# Fitting a minibinder to an acidic cupin surface

An acidic protein surface poses a problem of balance: burying a carboxylate costs it its water, yet a binder must come close enough to cover the nonpolar groups nearby. The target here, a cupin from Halogeometricum, mixes aspartates and glutamates with methionines, aromatic rings and a few basic residues along its strands and loops.

Target sequence: MSHTKANYRDGDEKADGMYFLREELAAEKLGLTVVEADPDWTGMEHDHADEDHEEVYYLVEGAATLHVDDESVDLEPGDAVRVSPDASRKLENGSEESRLVVAGAP

Starting 92-residue minibinder: SIKHFNFMAGLKDATPETFRERHKQGTAYLMERKGLSAEEAKKKAASDIFWGYMMAQNGKATDEESRAALKAMGASEEQIEKLIREARIDFR

Folding the sequences together gives this model.
Amino acid sequence: MSHTKANYRDGDEKADGMYFLREELAAEKLGLTVVEADPDWTGMEHDHADEDHEEVYYLVEGAATLHVDDESVDLEPGDAVRVSPDASRKLENGSEESRLVVAGAP
Amino acid sequence: SIKHFNFMAGLKDATPETFRERHKQGTAYLMERKGLSAEEAKKKAASDIFWGYMMAQNGKATDEESRAALKAMGASEEQIEKLIREARIDFR
Repeated sequence: MSHTKANYRDGDEKADGMYFLREELAAEKLGLTVVEADPDWTGMEHDHADEDHEEVYYLVEGAATLHVDDESVDLEPGDAVRVSPDASRKLENGSEESRLVVAGAP
Repeated sequence: SIKHFNFMAGLKDATPETFRERHKQGTAYLMERKGLSAEEAKKKAASDIFWGYMMAQNGKATDEESRAALKAMGASEEQIEKLIREARIDFR
């Protein structure tokens, strides 16, 4: 098929607010994840050095902080942050609901 | 009451006891804060904690490790097979 359409709201929620779209889209070369972060939602610290892929975090609405190595990046709607594969990252939400999109490749 | 339960925390070196304890806590959170029935909450907590575990392992958990984690949380064989299949796709 030349395209596949999916709405993340129709998929299974994982890890409290995370929706992984790779399987639903049958994507082969990139991943796409939607994060619906409740107040005080916190991800875990991790990296992708073994996979050697980059990620971009894009804030759709709300406000969140992306911790990258020893730095913190405050996000406003419309902000995008590229994170290199070997950097440690942790997403932290604040006192309001937020929605982010995380894309990763290869 | 619990405002938020982090399903992904504390799972890097988790043991079967860690999974059982986290599953109990996550089940209670889902029942209290998200309104799920006990049956639904137990099933979802296992799924959410398992995904947190896969994130903590950078997708490198073996099928044997994954199956052991899910069994410790009381997942059915059907749920175990479904979640392992989905994780292979999402973390490849």

Every structure and binding effect described here is computed, not measured. Each mutant is compared with the parent sequence, meaning the best design up to that point. Mutations are always in the binder.

## 1. D48H and N58S

With D48H and N58S together, computed binding goes up. In binder helix 2, D48 touches target A15 and hydrogen-bonds to its backbone. H48 instead lies across target E13, A15 and D16 and bonds to the backbone of E13 and K14. Loop position 58 stays peripheral. Replacing a carboxylate beside acidic residues plausibly helps, although neither mutation is tested alone. Both enter the parent sequence.

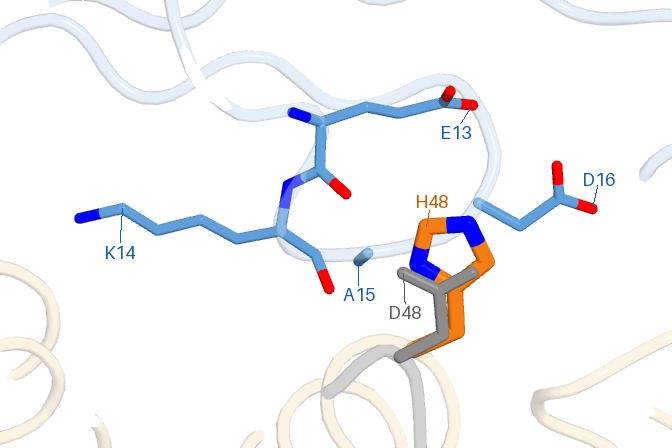
D48H beside target E13, K14, A15 and D16, with the old side chain gray, the new one orange and target residues blue. Only one of the repeated predictions is pictured each time, with dashes for its possible hydrogen bonds; the text goes by what most predictions agree on, which may be fewer bonds.

## 2. H4N and M55S

Computed binding goes down for the H4N, M55S mutant. Binder loop residue H4 rests against target D40, whereas N4 only grazes that region. In helix 2, S55 meets target M44 in place of the M18 that M55 covers. Both side chains shrink, so lost packing is a likely cause. The parent sequence stands.

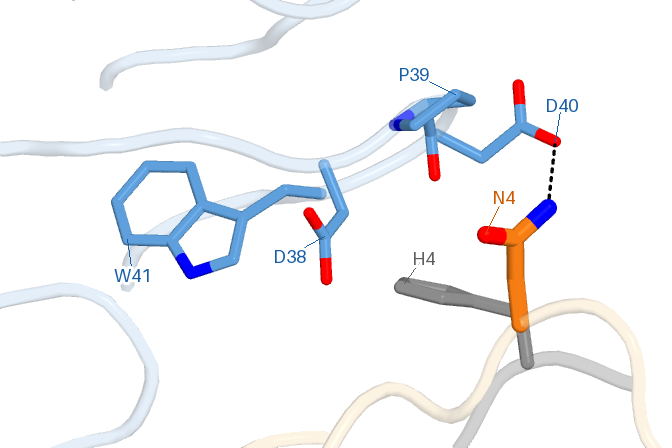
H4N near target D38, P39, D40 and W41.

## 3. E86I

E86I lowers computed binding and is discarded. In binder helix 4, E86 forms a salt bridge with target K14 but also sits near the like charges of D12 and E23. Isoleucine removes both attraction and repulsion while still touching K14. A branched hydrocarbon may be a poor match for such polar surroundings.

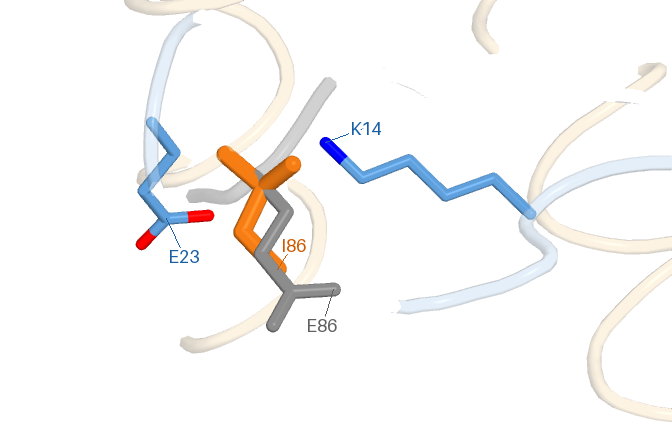
E86I with target K14 and E23.

## 4. K44W and K82S

Combining K44W with K82S sends computed binding sharply down, and the mutant is dropped. Binder K44 in helix 2 and K82 in helix 4 pair with target E13 and D12, respectively. Neither replacement can form a salt bridge, and tryptophan adds bulk. The mutant cannot be placed reliably on the target, so its contacts are unknown.

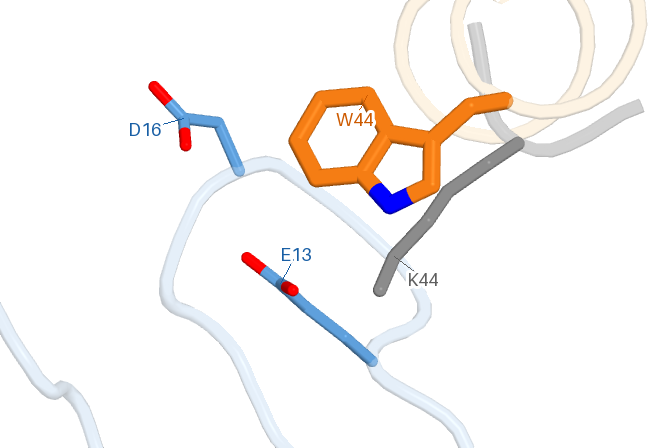
K44W near target E13 and D16.

## 5. H48Y and R92N

The pair H48Y and R92N brings computed binding down. Y48 still covers the target strand and hydrogen-bonds to E13, but lacks the histidine's backbone bonds. At the binder's C-terminus, R92 lies against target R22, despite their like charges, and bonds to the E28 backbone; N92 makes no lasting contact. Either loss could matter, and neither mutation is kept.

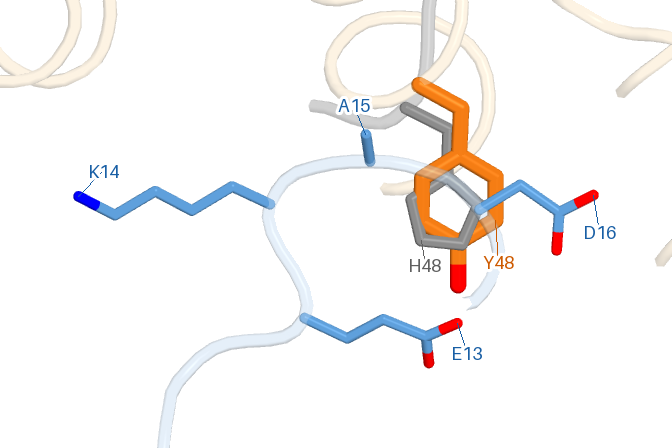
H48Y with target E13, K14, A15 and D16.

## 6. S58A

S58A leaves computed binding essentially unchanged. Binder S58 only brushes target D47 and E51, and alanine just reaches E51. The hydroxyl appears dispensable at this edge of the interface. With no clear gain, serine stays.

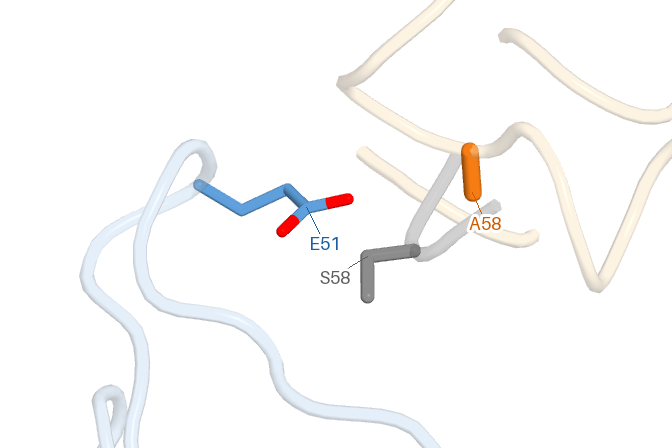
S58A near target E51, with the old binder superimposed on the new pose.

## 7. H48V

With H48V, computed binding drops steeply. No dependable bound arrangement emerges to compare with the histidine's spread across target E13 through D16. Valine is short, branched at its beta carbon and less suited to a helix, so it probably cannot supply the same broad contact. H48 is retained.

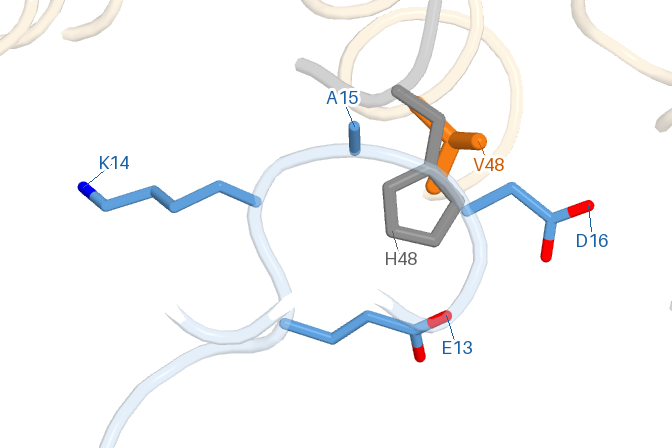
H48V beside target E13, K14, A15 and D16.

## 8. E86Q

Computed binding rises with E86Q. Glutamine gives up the salt bridge to target K14 but stays against that residue, and it has no charge to repel target D12 and E23. Isoleucine also removes the charge, so the difference presumably lies in keeping the glutamate's shape and polarity. Q86 joins the parent sequence.

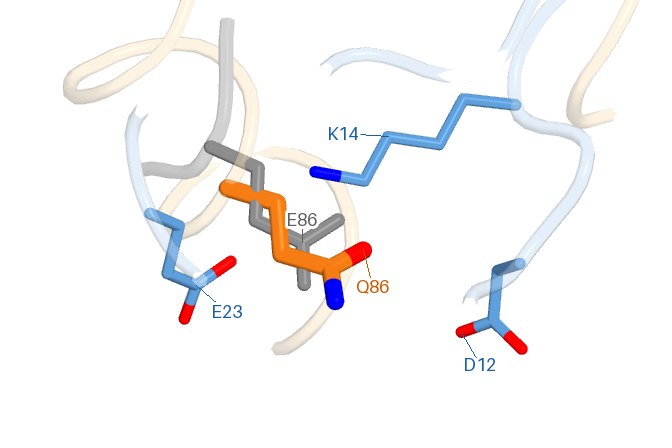
E86Q among target D12, K14 and E23.

## 9. M8I and D90W

M8I with D90W takes computed binding far down. Binder loop residue M8 reaches target M18, W41 and G43, whereas I8 meets only G43 and M44. In helix 4, W90 keeps the aspartate's contact with target F20 but loses its salt bridge to K14. Shorter reach and lost charge pairing are both plausible causes. The mutant is set aside.

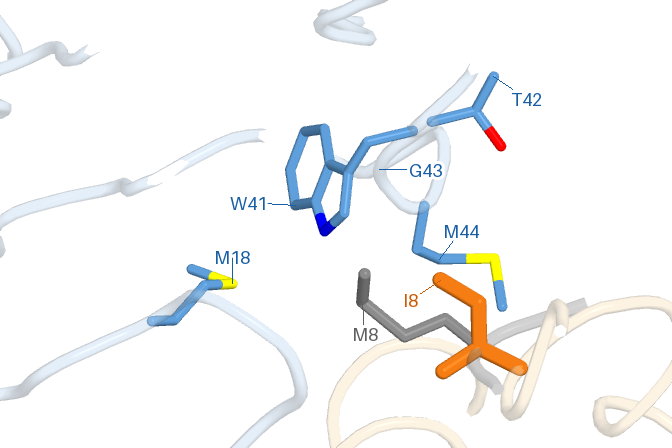
M8I with target M18, W41, T42, G43 and M44.

## 10. W51Y

For W51Y, computed binding goes up. Both rings, projecting from binder helix 2, contact target K14, A15 and F20, so the contacts do not explain the gain. The smaller tyrosine may simply fit this partly nonpolar patch more comfortably. Y51 is carried forward.

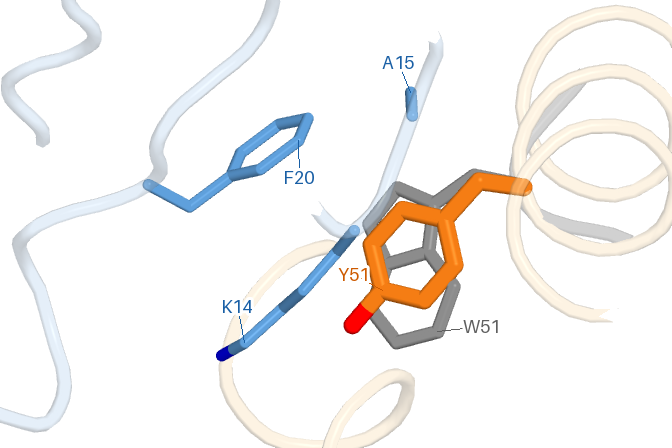
W51Y against target K14, A15 and F20.

## 11. H4R

H4R makes little difference to computed binding. Arginine replaces a hydrogen bond to target D16 with salt bridges to D16 and D38, while preserving contact with D40 and W41. The cost of desolvating and ordering a long charged side chain may cancel the attraction. The binder keeps H4.

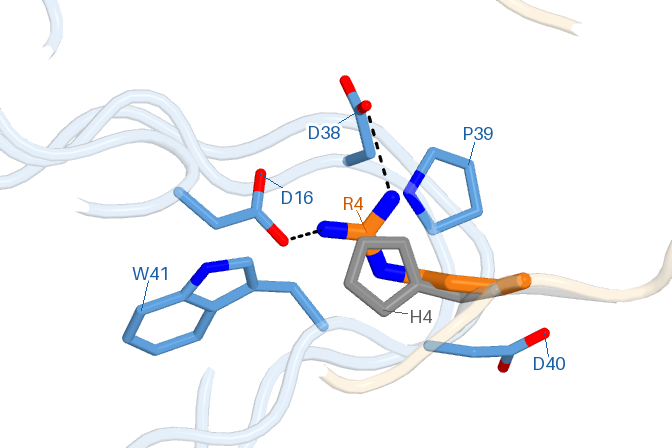
H4R with target D16, D38, P39, D40 and W41.

## 12. K82N

Computed binding holds steady with K82N, even though asparagine loses the salt bridge to target D12 and finds no other partner. That ion pair seems to contribute little, which hints that K44W is the more damaging change in mutant 4. K82 remains.

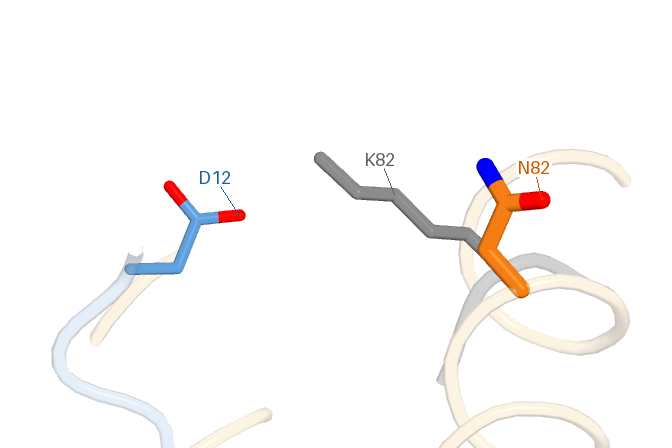
K82N near target D12.

## 13. G52F and S58N

Together, G52F and S58N lower computed binding greatly. G52, in binder helix 2, hardly reaches target M44; phenylalanine presses against A15, D16, M18 and M44. N58 bonds to the target D47 backbone. Contacts grow, but the ring may crowd a space where the helix needs to approach closely. That suspicion is not tested separately, and both mutations are discarded.

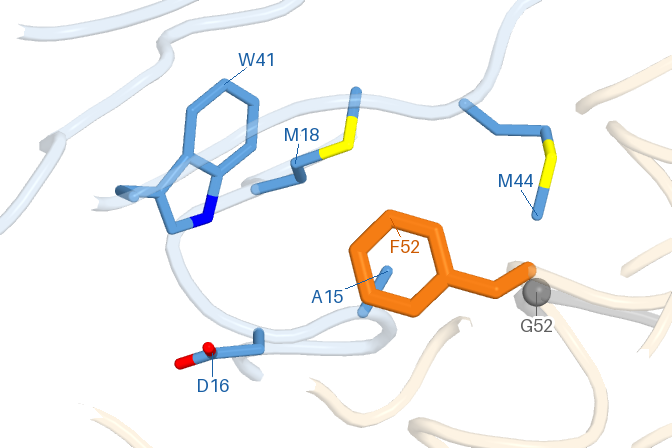
G52F among target A15, D16, M18, W41 and M44.

## 14. Y51H and A56P

A large fall in computed binding follows Y51H and A56P. H51 still meets target K14, A15 and F20, and P56 still meets M44, so the contacts offer little explanation. Proline could distort binder helix 2 because it lacks a backbone NH, and histidine offers less nonpolar surface than tyrosine. The parent sequence is unchanged.

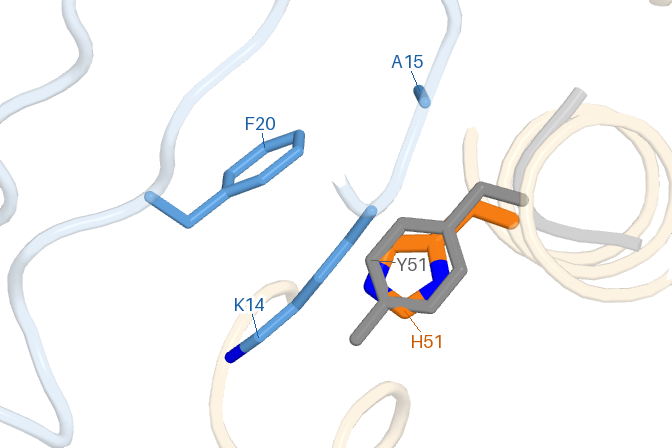
Y51H with target K14, A15 and F20.

## 15. Q57K

Q57K has no appreciable effect on computed binding and is not adopted. Neither side chain at this helix 2 position keeps in touch with the target. A positive charge without a nearby partner apparently adds little, even against an acidic protein.

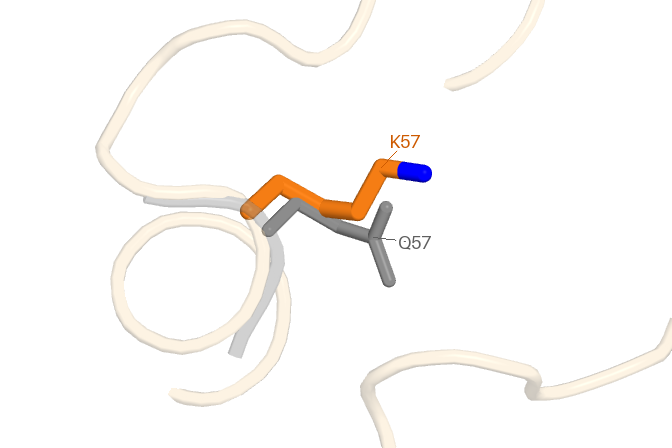
Q57K, with no target residue close enough to be drawn.

## 16. I89F

Computed binding declines with I89F. Both side chains, on binder helix 4, lie against target R22 and E23, but in the mutant, binder D90 also sits near the like charge of E23. The larger ring may shift this end of the helix unfavorably. I89 stays.

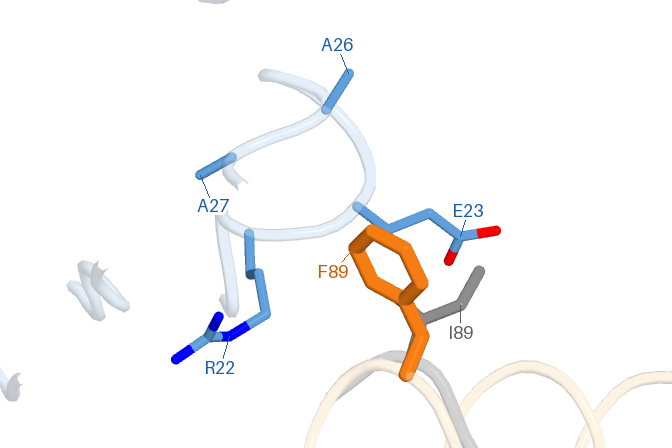
I89F beside target R22, E23, A26 and A27.

## 17. K60R

With K60R, computed binding stays about level. Binder loop residue K60 already pairs with target D50; arginine keeps that salt bridge and adds another to D47. Water probably competes well for charges at this rim, limiting the benefit. Lysine is retained.

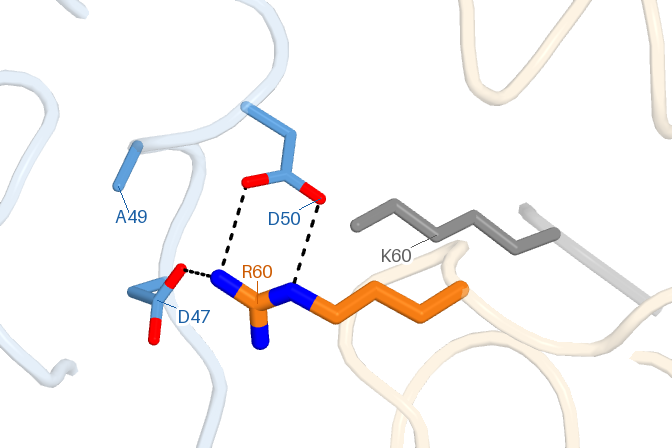
K60R near target D47, A49 and D50.

## 18. H48F

H48F barely moves computed binding. Phenylalanine loses the hydrogen bonds to the target backbone but covers E13, K14, A15 and D16. Set against valine, this suggests that a flat ring matters more than those bonds. It also raises the possibility that R92N, or the tyrosine hydroxyl, causes the decline in mutant 5. H48 stays in place.

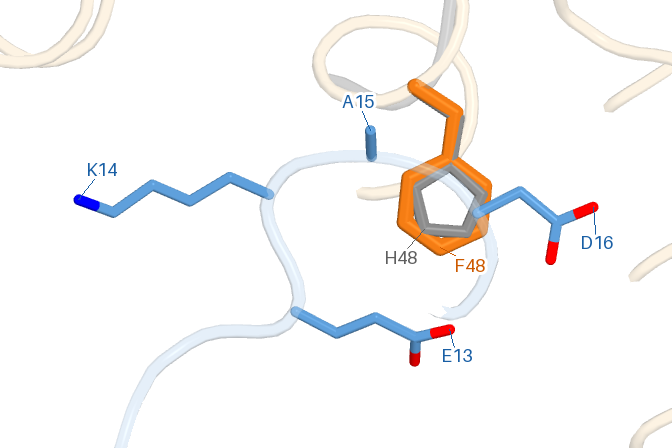
H48F over target E13, K14, A15 and D16.

## 19. R33D and K34R

Computed binding is much the same with R33D and K34R, both in binder helix 1. Position 33 has no persistent target partner with either charge, and R34 preserves the lysine's salt bridge to target D38. The interface chemistry is thus largely conserved, and neither mutation is adopted.

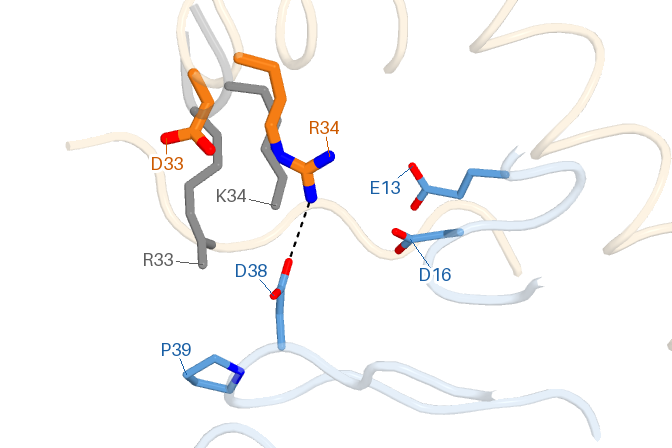
K34R and R33D, shown with target E13, D16, D38 and P39.

## What the target asks of a binder

The best design is mutant 10, which carries D48H, W51Y, N58S and E86Q. Its computed binding is far above that of the starting design, and its interface is predicted with confidence.

Final sequence: SIKHFNFMAGLKDATPETFRERHKQGTAYLMERKGLSAEEAKKKAASHIFYGYMMAQSGKATDEESRAALKAMGASEEQIEKLIRQARIDFR

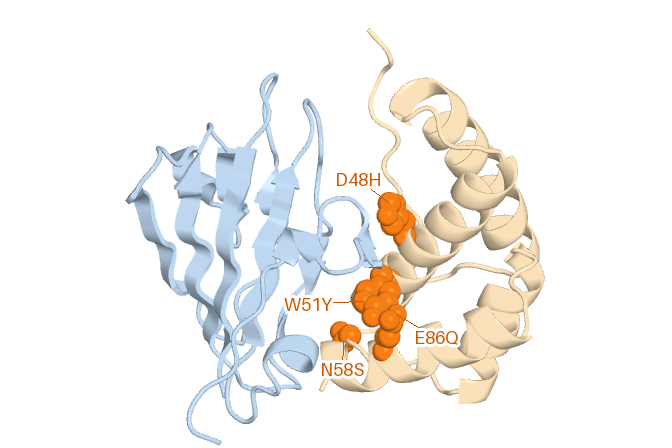
The final complex, with the target pale blue, the binder pale orange and side chains that differ from the start as orange spheres.

The predictions favor a flat ring, histidine or phenylalanine, at binder position 48 across target E13 through D16, and tyrosine at 51 against K14, A15 and F20. Beside target K14, they prefer a neutral, polar glutamine at 86 to glutamate or isoleucine. Against target R22 and E23, isoleucine suits position 89 better than phenylalanine.

Evidence from paired mutations is less direct, but supports keeping binder M8 and M55 against target M18, small residues at 52 and 56, and the salt bridges from K44 to target E13 and from D90 to target K14. Histidine or arginine serves at position 4, and either lysine or arginine at 34 and 60.

The changes to avoid are valine at 48 and, more tentatively, bulky rings at 44 or 52 and proline in helix 2. Extra salt bridges at the rim bring no clear predicted gain. On this acidic surface, the predictions reward close fit and the relief of charge repulsion more than added positive charge.